Interviewer: What surface of the target does this nanobody cover?

Designer: It covers a helical face and the neighboring strand of a type II toxin-antitoxin system RelE/ParE family toxin from Bacillota, where hydrophobic side chains lie among charged, mostly basic ones. All structures and binding effects here are computed, not measured.

Interviewer: The target sequence is: MMDTFSVVFYETLSGDKPAKVFLNELSDKQRAKTIRDLKILELYGNRLREPQSKYLEEGIYELRTKQGSNISSILYFFFVGKCIVLTNGFVKKSMKTPKDAITLAVKYKKDYIERYR

The starting nanobody is: QVQLVESGGGLVQAGGSLRLSCAASRSIFGISLMGWYRQAPGKQRELVADILRSGFTVYADSVKGRFTIARDNAKNTAYLQMNSLKPEDTAVYYCNAIRMDGRIEELWGQGTQVTVSS

Backbone model:
């Protein structure tokens, strides 16, 4: 398939990868499911729709992984060259996406674009 | 360059056992998930078993109690012990790994034939 995307972790200037750190903090069950959902994101890219993916604002999307009653989310954006950049993640406490998480994702997106334009 | 090397396939009588091995090269870091998929003629490729670096495992219902997956993290190697084999287990078995370093990368082996005669 010619439409496969590359999925990368955003890396801060200090070398941290916030989305990767988040993945490593999940329970084994949630982490395994999230890894499989990231494979699906790689395959489908911008064709992935609700309920797995939701557009939020400022080019930030949310990948949702449900495991039983638990929902974890990874935020991401699209970059040139069929690239998906994972910015950060959180465990959902409610149906609403936390404003702070979105603000952080937008900050990371801007930093990434500045460094790799 | 990322390489997965499989071994252990073959022909076996129903009720018999086989052990598959899959090794990733020593220069590969960040392998988070390893496992096997299988594909029988005319069917879709399906998950058989996988295992996280932590040792957490997932099995297809059709193989639970008969197959056991294990991994050696130091060798980047996964093993699939297949007991009580049935003709329905006949398929090409593919090793799969998910590398998570700076990017997410899916790796596949070339496949090994497992044939279970009745």
């Amino acid at each position: 398939m010619m439409d496969t995307f590359s999925v990368v972790f955003y890396e801060t200037l200090s070398g941290d990868k916030p989305a990767k750190v988040f993945l490593n903090e999940l329970s084994d069950k949630q982490r395994a499911k999230t890894i499989r959902d990231l494979k699906i994101l790689e395959l489908y890219g911008n064709r992935l729709r609700e309920p797995q993916s939701k557009y939020l604002e400022e080019g930030i999307y949310e990948l949702r992984t449900k495991q039983g009653s638990n929902i974890s989310s990874i935020l991401y954006f699209f970059f040139v060259g069929k690239c998906i950049v994972l910015t950060n993640g959180f465990v959902k406490k409610s149906m609403k996406t936390p404003k702070d998480a979105i603000t952080l994702a937008v900050k990371y997106k801007k930093d990434y674009i500045e460094r790799y334009r | 360059q990322v390489q997965l090397v499989e071994s252990g396939g073959g022909l076996v009588q129903a009720g018999g056992s086989l052990r598959l091995s899959c090794a990733a090269s020593r220069s590969i870091f960040g392998i988070s998930l390893m496992g096997w998929y299988r594909q029988a003629p005319g069917k879709q490729r399906e998950l058989v078993a996988d295992i996280l670096r932590s040792g957490f495992t997932v099995y297809a219902d059709s193989v639970k109690g008969r197959f056991t997956i294990a991994r050696d993290n130091a060798k980047n190697t996964a093993y699939l012990q297949m007991n009580s084999l049935k003709p329905e287990d006949t398929a090409v078995y593919y090793c799969n790994a998910i590398r998570m370093d700076g990017r997410i990368e899916e790796l596949w082996g070339q496949g090994t034939q497992v044939t279970v005669s009745s």

How do they meet?

Designer: The binder's CDR2 lies against the target helix around D28, A32 and R36. Its CDR3 pairs with the backbone of target V7 and F9 and packs against I35 and K39. Each candidate is made from the template, meaning the best design so far, and compared with it.

Interviewer: What happens with L52P, S54V and G102A?

Designer: Binder L52 rests on target D28 and A32, S54 hydrogen-bonds to D28, and G102 pairs with the backbone of target F9. Predicted affinity decreases sharply, and no reliable pose emerges. Proline may distort CDR2, and valine lacks serine's hydroxyl, but the effects cannot be separated.

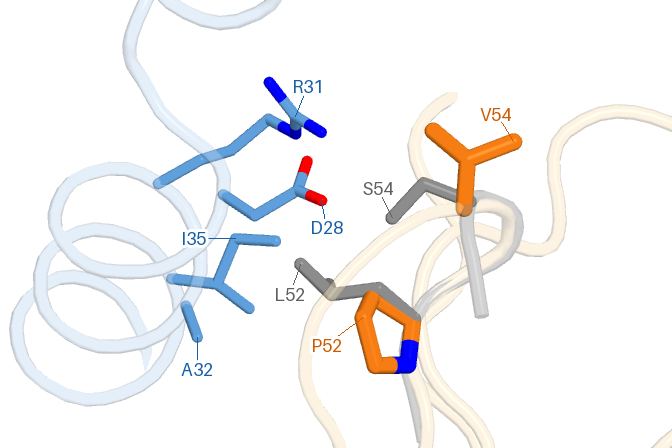
L52P and S54V are laid onto the template's pose near target D28, R31, A32 and I35, with old side chains gray, new ones orange and target residues blue. Throughout, dashed lines are the polar contacts of just the one model drawn; the text counts only contacts that most of the models share.

Interviewer: And S54D alone?

Designer: This replaces the serine bonded to target D28, and computed binding goes far down. The binder cannot be placed with confidence. Plausibly, a hydrogen bond has given way to repulsion between carboxylates.

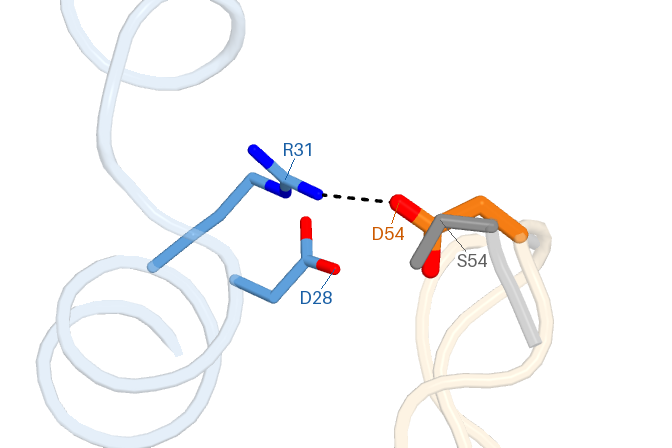
S54D is shown with target D28 and R31.

Interviewer: How about L52F, I98M and R103N?

Designer: Binder L52 touches target D28 and A32, I98 lies against I35 and K39, and R103 bonds to S6 while resting on V8. The set is predicted to be deleterious. In a changed pose, F52 meets target I35, L38 and K39, M98 meets R36, K39 and I40, and N103 has no lasting partner. The larger ring may not fit leucine's site, though any of the substitutions could drive the shift.

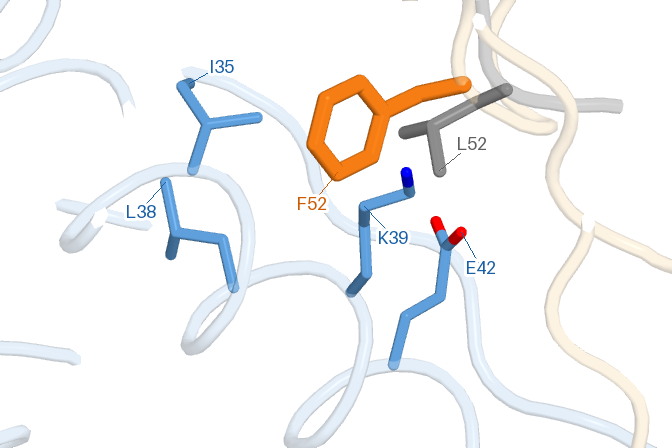
L52F is shown near target I35, L38, K39 and E42, with the old binder laid onto the new pose.

Interviewer: What do S32N, G102S and R103T do?

Designer: Binder S32 grazes target I35, while G102 and R103 hold the target strand at F9, S6 and V8. Predicted affinity decreases. N32 only brushes target R31 and I35, and S102 keeps the backbone bond. T103 still covers target V8 but loses the bond to S6, which may contribute.

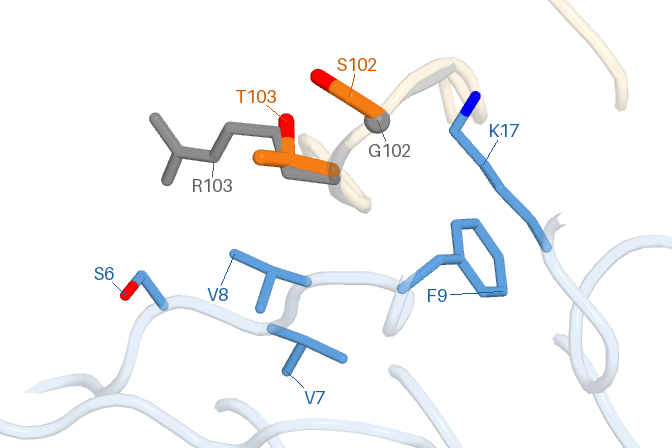
R103T and G102S appear beside target S6, V7, V8, F9 and K17.

Interviewer: What about N96Y?

Designer: Binder N96 makes only glancing contact with target K39. The substitution is predicted to diminish binding. Tyrosine finds no steady partner, while binder V58 settles against target R36. These contacts do not explain the decline.

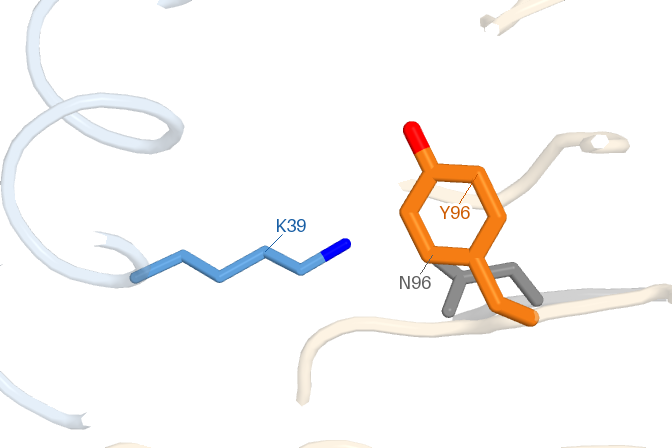
N96Y is shown with target K39.

Interviewer: Suppose the candidate carries F56G, V58N and M100L.

Designer: Binder F56 covers target D28, K29 and A32, and V58 skims R36. Binder M100 nestles against target F9, L23 and I35, with a backbone hydrogen bond to K20. Computed binding goes down. G56 hardly reaches D28, N58 still skims R36, and L100 retains only I35. Binder S54 gains a bond to target R31, but framework Y37 loses its bond to target K39. Reduced packing is a likely cause.

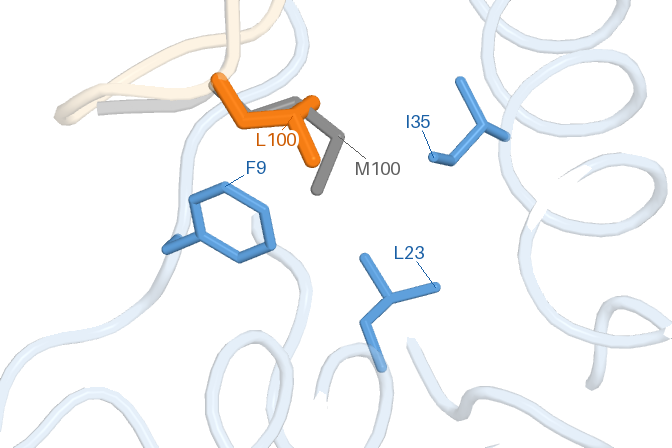
M100L is shown with target F9, L23 and I35.

Interviewer: And F56Q, V58D and D101E?

Designer: Binder F56 lies over target D28, K29 and A32, V58 grazes R36, and D101 lightly touches F9, K17 and K20. Predicted affinity decreases steeply, leaving no trustworthy pose. Losing the aromatic ring may again matter, although its share is unknown.

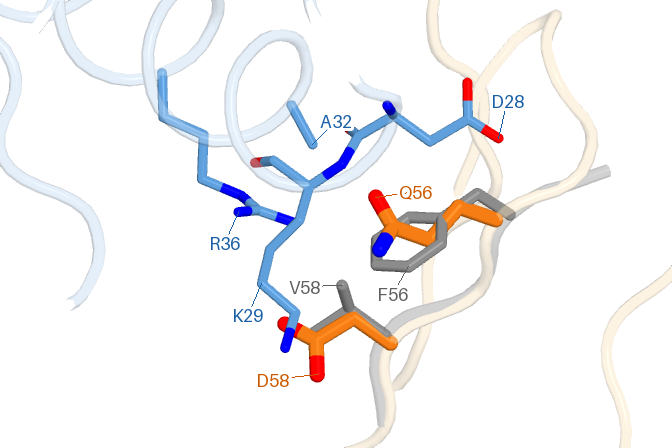
F56Q and V58D are laid onto the template's pose near target D28, K29, A32 and R36.

Interviewer: What comes of L52F, S54D and M100N?

Designer: Binder L52 and S54 meet the helix around target D28, and M100 occupies the patch at target F9, L23 and I35. The combination is predicted to be strongly deleterious, and its placement is uncertain. S54D might suffice, given its effect alone, and polar asparagine seems a poor match for that oily patch.

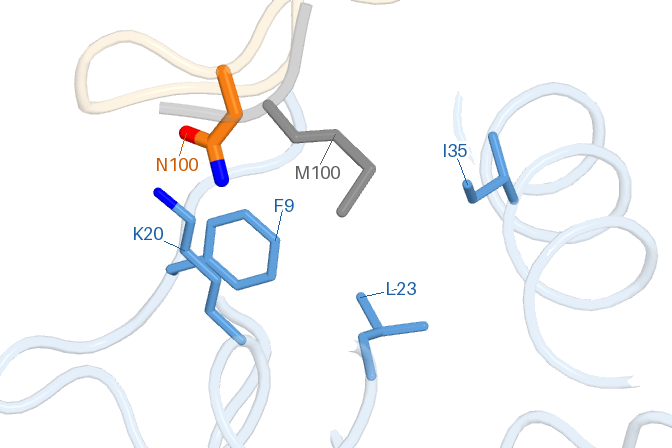
M100N is laid onto the template's pose beside target F9, K20, L23 and I35.

Interviewer: How does R103F fare?

Designer: The binder's arginine bonds to target S6 and leans on V8. With phenylalanine, computed binding goes down. The ring keeps the V8 contact but cannot supply the hydrogen bond. Asparagine and threonine lose it too, suggesting that this bond is useful.

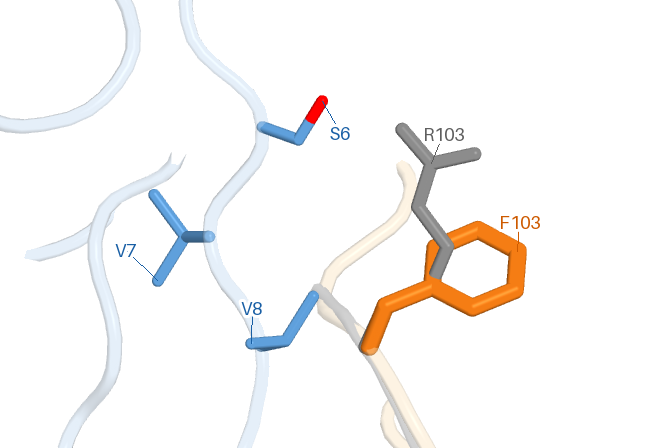
R103F appears with target S6, V7 and V8.

Interviewer: What about I104L?

Designer: Binder I104 pairs with the backbone of target V7 and packs against V7, F9 and L38. Predicted affinity increases, and this candidate becomes the template. Leucine keeps the backbone bond and the V7 and L38 contacts, but gives up F9. The contacts alone do not explain the gain; perhaps branching farther from the backbone fits more comfortably.

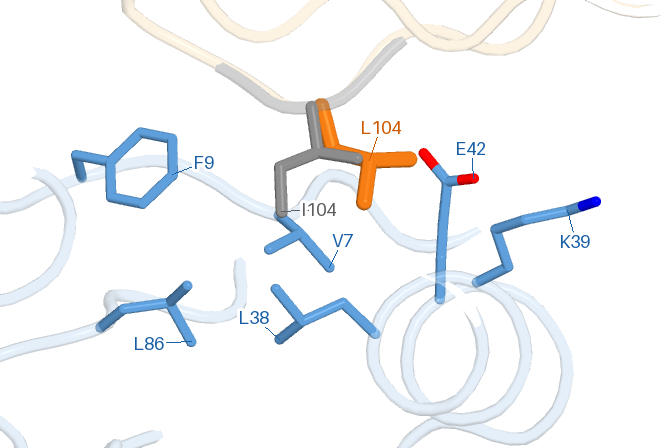
I104L is shown among target V7, F9, L38, K39, E42 and L86.

Interviewer: And F56Y, M100L and G102D?

Designer: Binder F56 covers target D28, K29 and A32, M100 contacts F9, K20, L23 and I35, and G102 pairs with F9. Together the substitutions are predicted to boost binding, and all join I104L in the template. Y56 preserves the ring's contacts, L100 packs against target F9 and I35, and D102 keeps the backbone bond. An acid near target K17 may help, but no substitution can take sole credit. M100L also occurs in an earlier, poorer candidate, so its companions seem to matter.

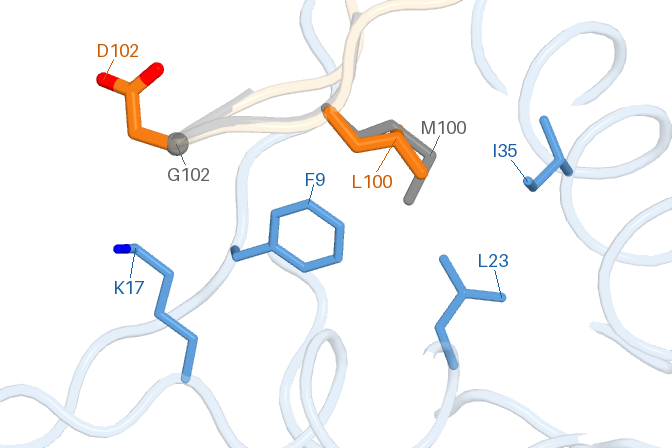
M100L and G102D appear with target F9, K17, L23 and I35.

Interviewer: What does V58N do by itself?

Designer: The binder's valine just brushes target R36. The substitution is predicted to be neutral, so the template stays. Asparagine touches R36 just as lightly, and binder Y56 slips off target A32. So marginal a contact may leave little to gain or lose at position 58.

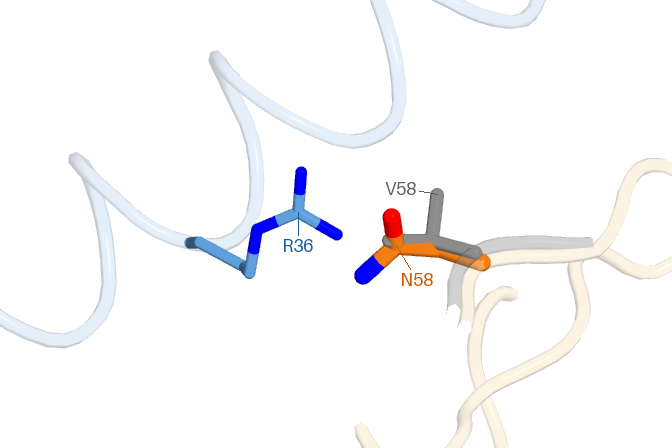
V58N is shown with target R36.

Interviewer: How about L100E, D102Y and L104H?

Designer: Binder L100 rests on target F9 and I35, D102 pairs with F9, and L104 holds V7 and L38. Computed binding goes down sharply, with no dependable pose. Putting charged or polar groups in place of both leucines probably spoils the hydrophobic packing, though tyrosine could contribute.

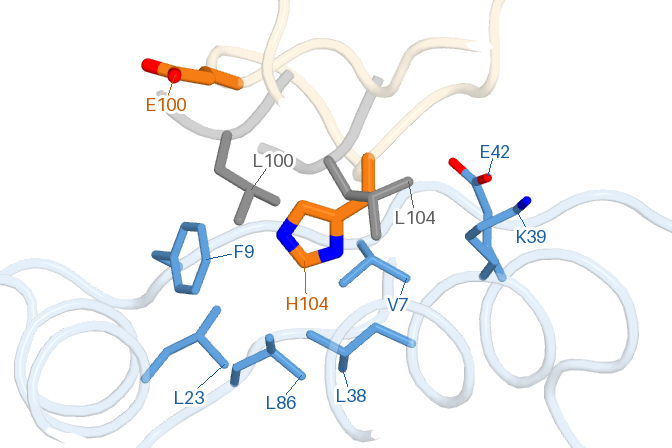
L104H and L100E are laid onto the template's pose among target V7, F9, L23, L38, K39, E42 and L86.

Interviewer: What follows from L52R, Y56D and D102F?

Designer: Binder L52 and Y56 share target D28 and A32, Y56 also touches K29, and D102 bonds to the F9 backbone. This set is predicted to diminish binding greatly, and the pose is unresolved. Charged replacements may disrupt the packing of CDR2, with arginine also approaching the target's basic R31 and R36.

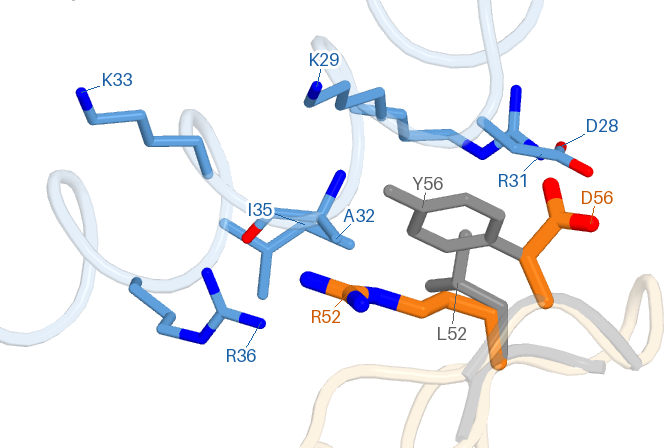
L52R and Y56D are laid onto the template's pose near target D28, K29, R31, A32, K33, I35 and R36.

Interviewer: And I98Y, L100F and L104P?

Designer: Binder I98 lies against target I35 and K39, L100 against F9 and I35, and L104 against V7 and L38, with a backbone bond to V7. Predicted affinity decreases by a wide margin, and no convincing arrangement appears. Proline lacks the amide hydrogen used in strand pairing, and the added rings may crowd the interface.

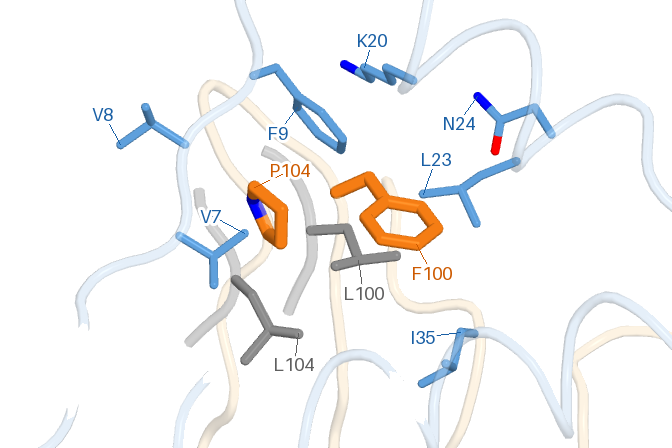
L100F and L104P are shown with target V7, V8, F9, K20, L23, N24 and I35.

Interviewer: What happens with R53D, V58N and D101E?

Designer: Binder R53 has no stable target contact, V58 grazes target R36, and D101 now has a backbone hydrogen bond to target K20. The set is predicted to be beneficial and enters the template. D53 forms a salt bridge with target R31, N58 packs against R36, and E101 adds a salt bridge to K20 while keeping the backbone bond. Binder L52 gains target R31 and L104 gains K39, while Y56 loses A32. Since V58N alone is neutral, the salt bridges are the likelier explanation, though neither is isolated. D101E also appears in a far poorer candidate, so it guarantees nothing.

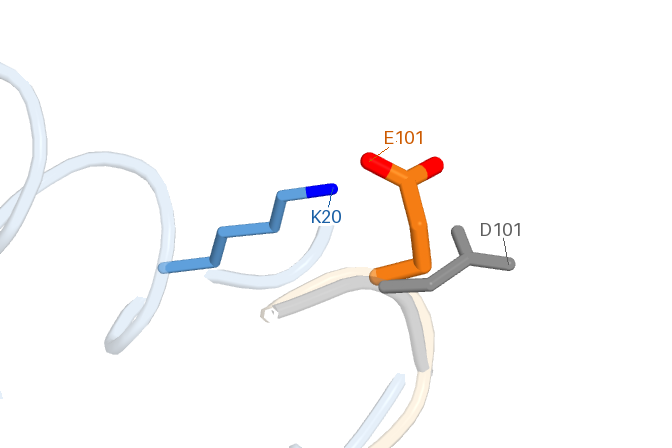
D101E is shown with target K20.

Interviewer: Which design is best overall?

Designer: That one, carrying R53D, F56Y, V58N, M100L, D101E, G102D and I104L. Its predicted affinity is far above that of the start, and its interface is modelled with confidence. Its sequence is: QVQLVESGGGLVQAGGSLRLSCAASRSIFGISLMGWYRQAPGKQRELVADILDSGYTNYADSVKGRFTIARDNAKNTAYLQMNSLKPEDTAVYYCNAIRLEDRLEELWGQGTQVTVSS

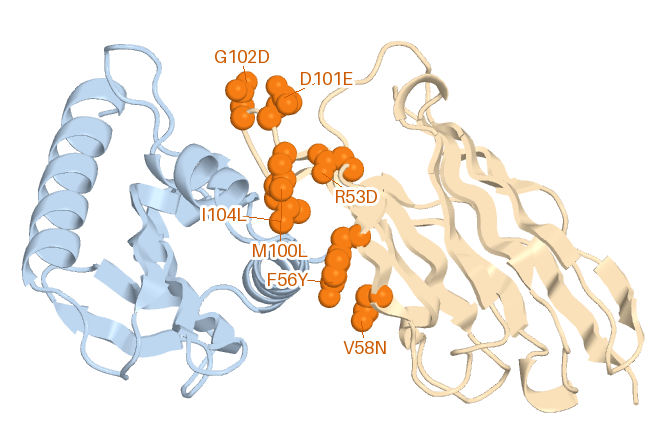
The whole final complex shows the target in pale blue and the binder in pale orange, with side chains that differ from the start as orange spheres.

Interviewer: So what does this target want from a binder?

Designer: The predictions favor a center of medium-sized aliphatic side chains: binder L33, I98 and L100 around target I35, and L104 against target V7 and L38. Binder positions 102 and 104 pair with the target strand through their backbones, and arginine between them reaches target S6. In CDR2, they favor leucine at 52, serine at 54 facing target D28, and an aromatic ring at 56.

Around that center, they favor acids facing the target's bases. In the final model, binder D50 pairs with target R36, D53 with R31, E101 with K20, D102 with K17 and E106 with K39, while binder Y37 and N96 also hydrogen-bond to K39. Binder positions 33, 37, 50 and 106 are never varied, so their value is inferred from contacts alone.

Placement matters, because the target has acids too: binder D102 lies close to target E11, and E106 close to E42. The predictions argue most clearly against an acid at binder position 54, tyrosine at 96 and phenylalanine at 103. Less directly, from combined substitutions, they discourage losing the ring at 56, putting polar or bulky groups in place of the aliphatic ones, and introducing proline at 52 or 104.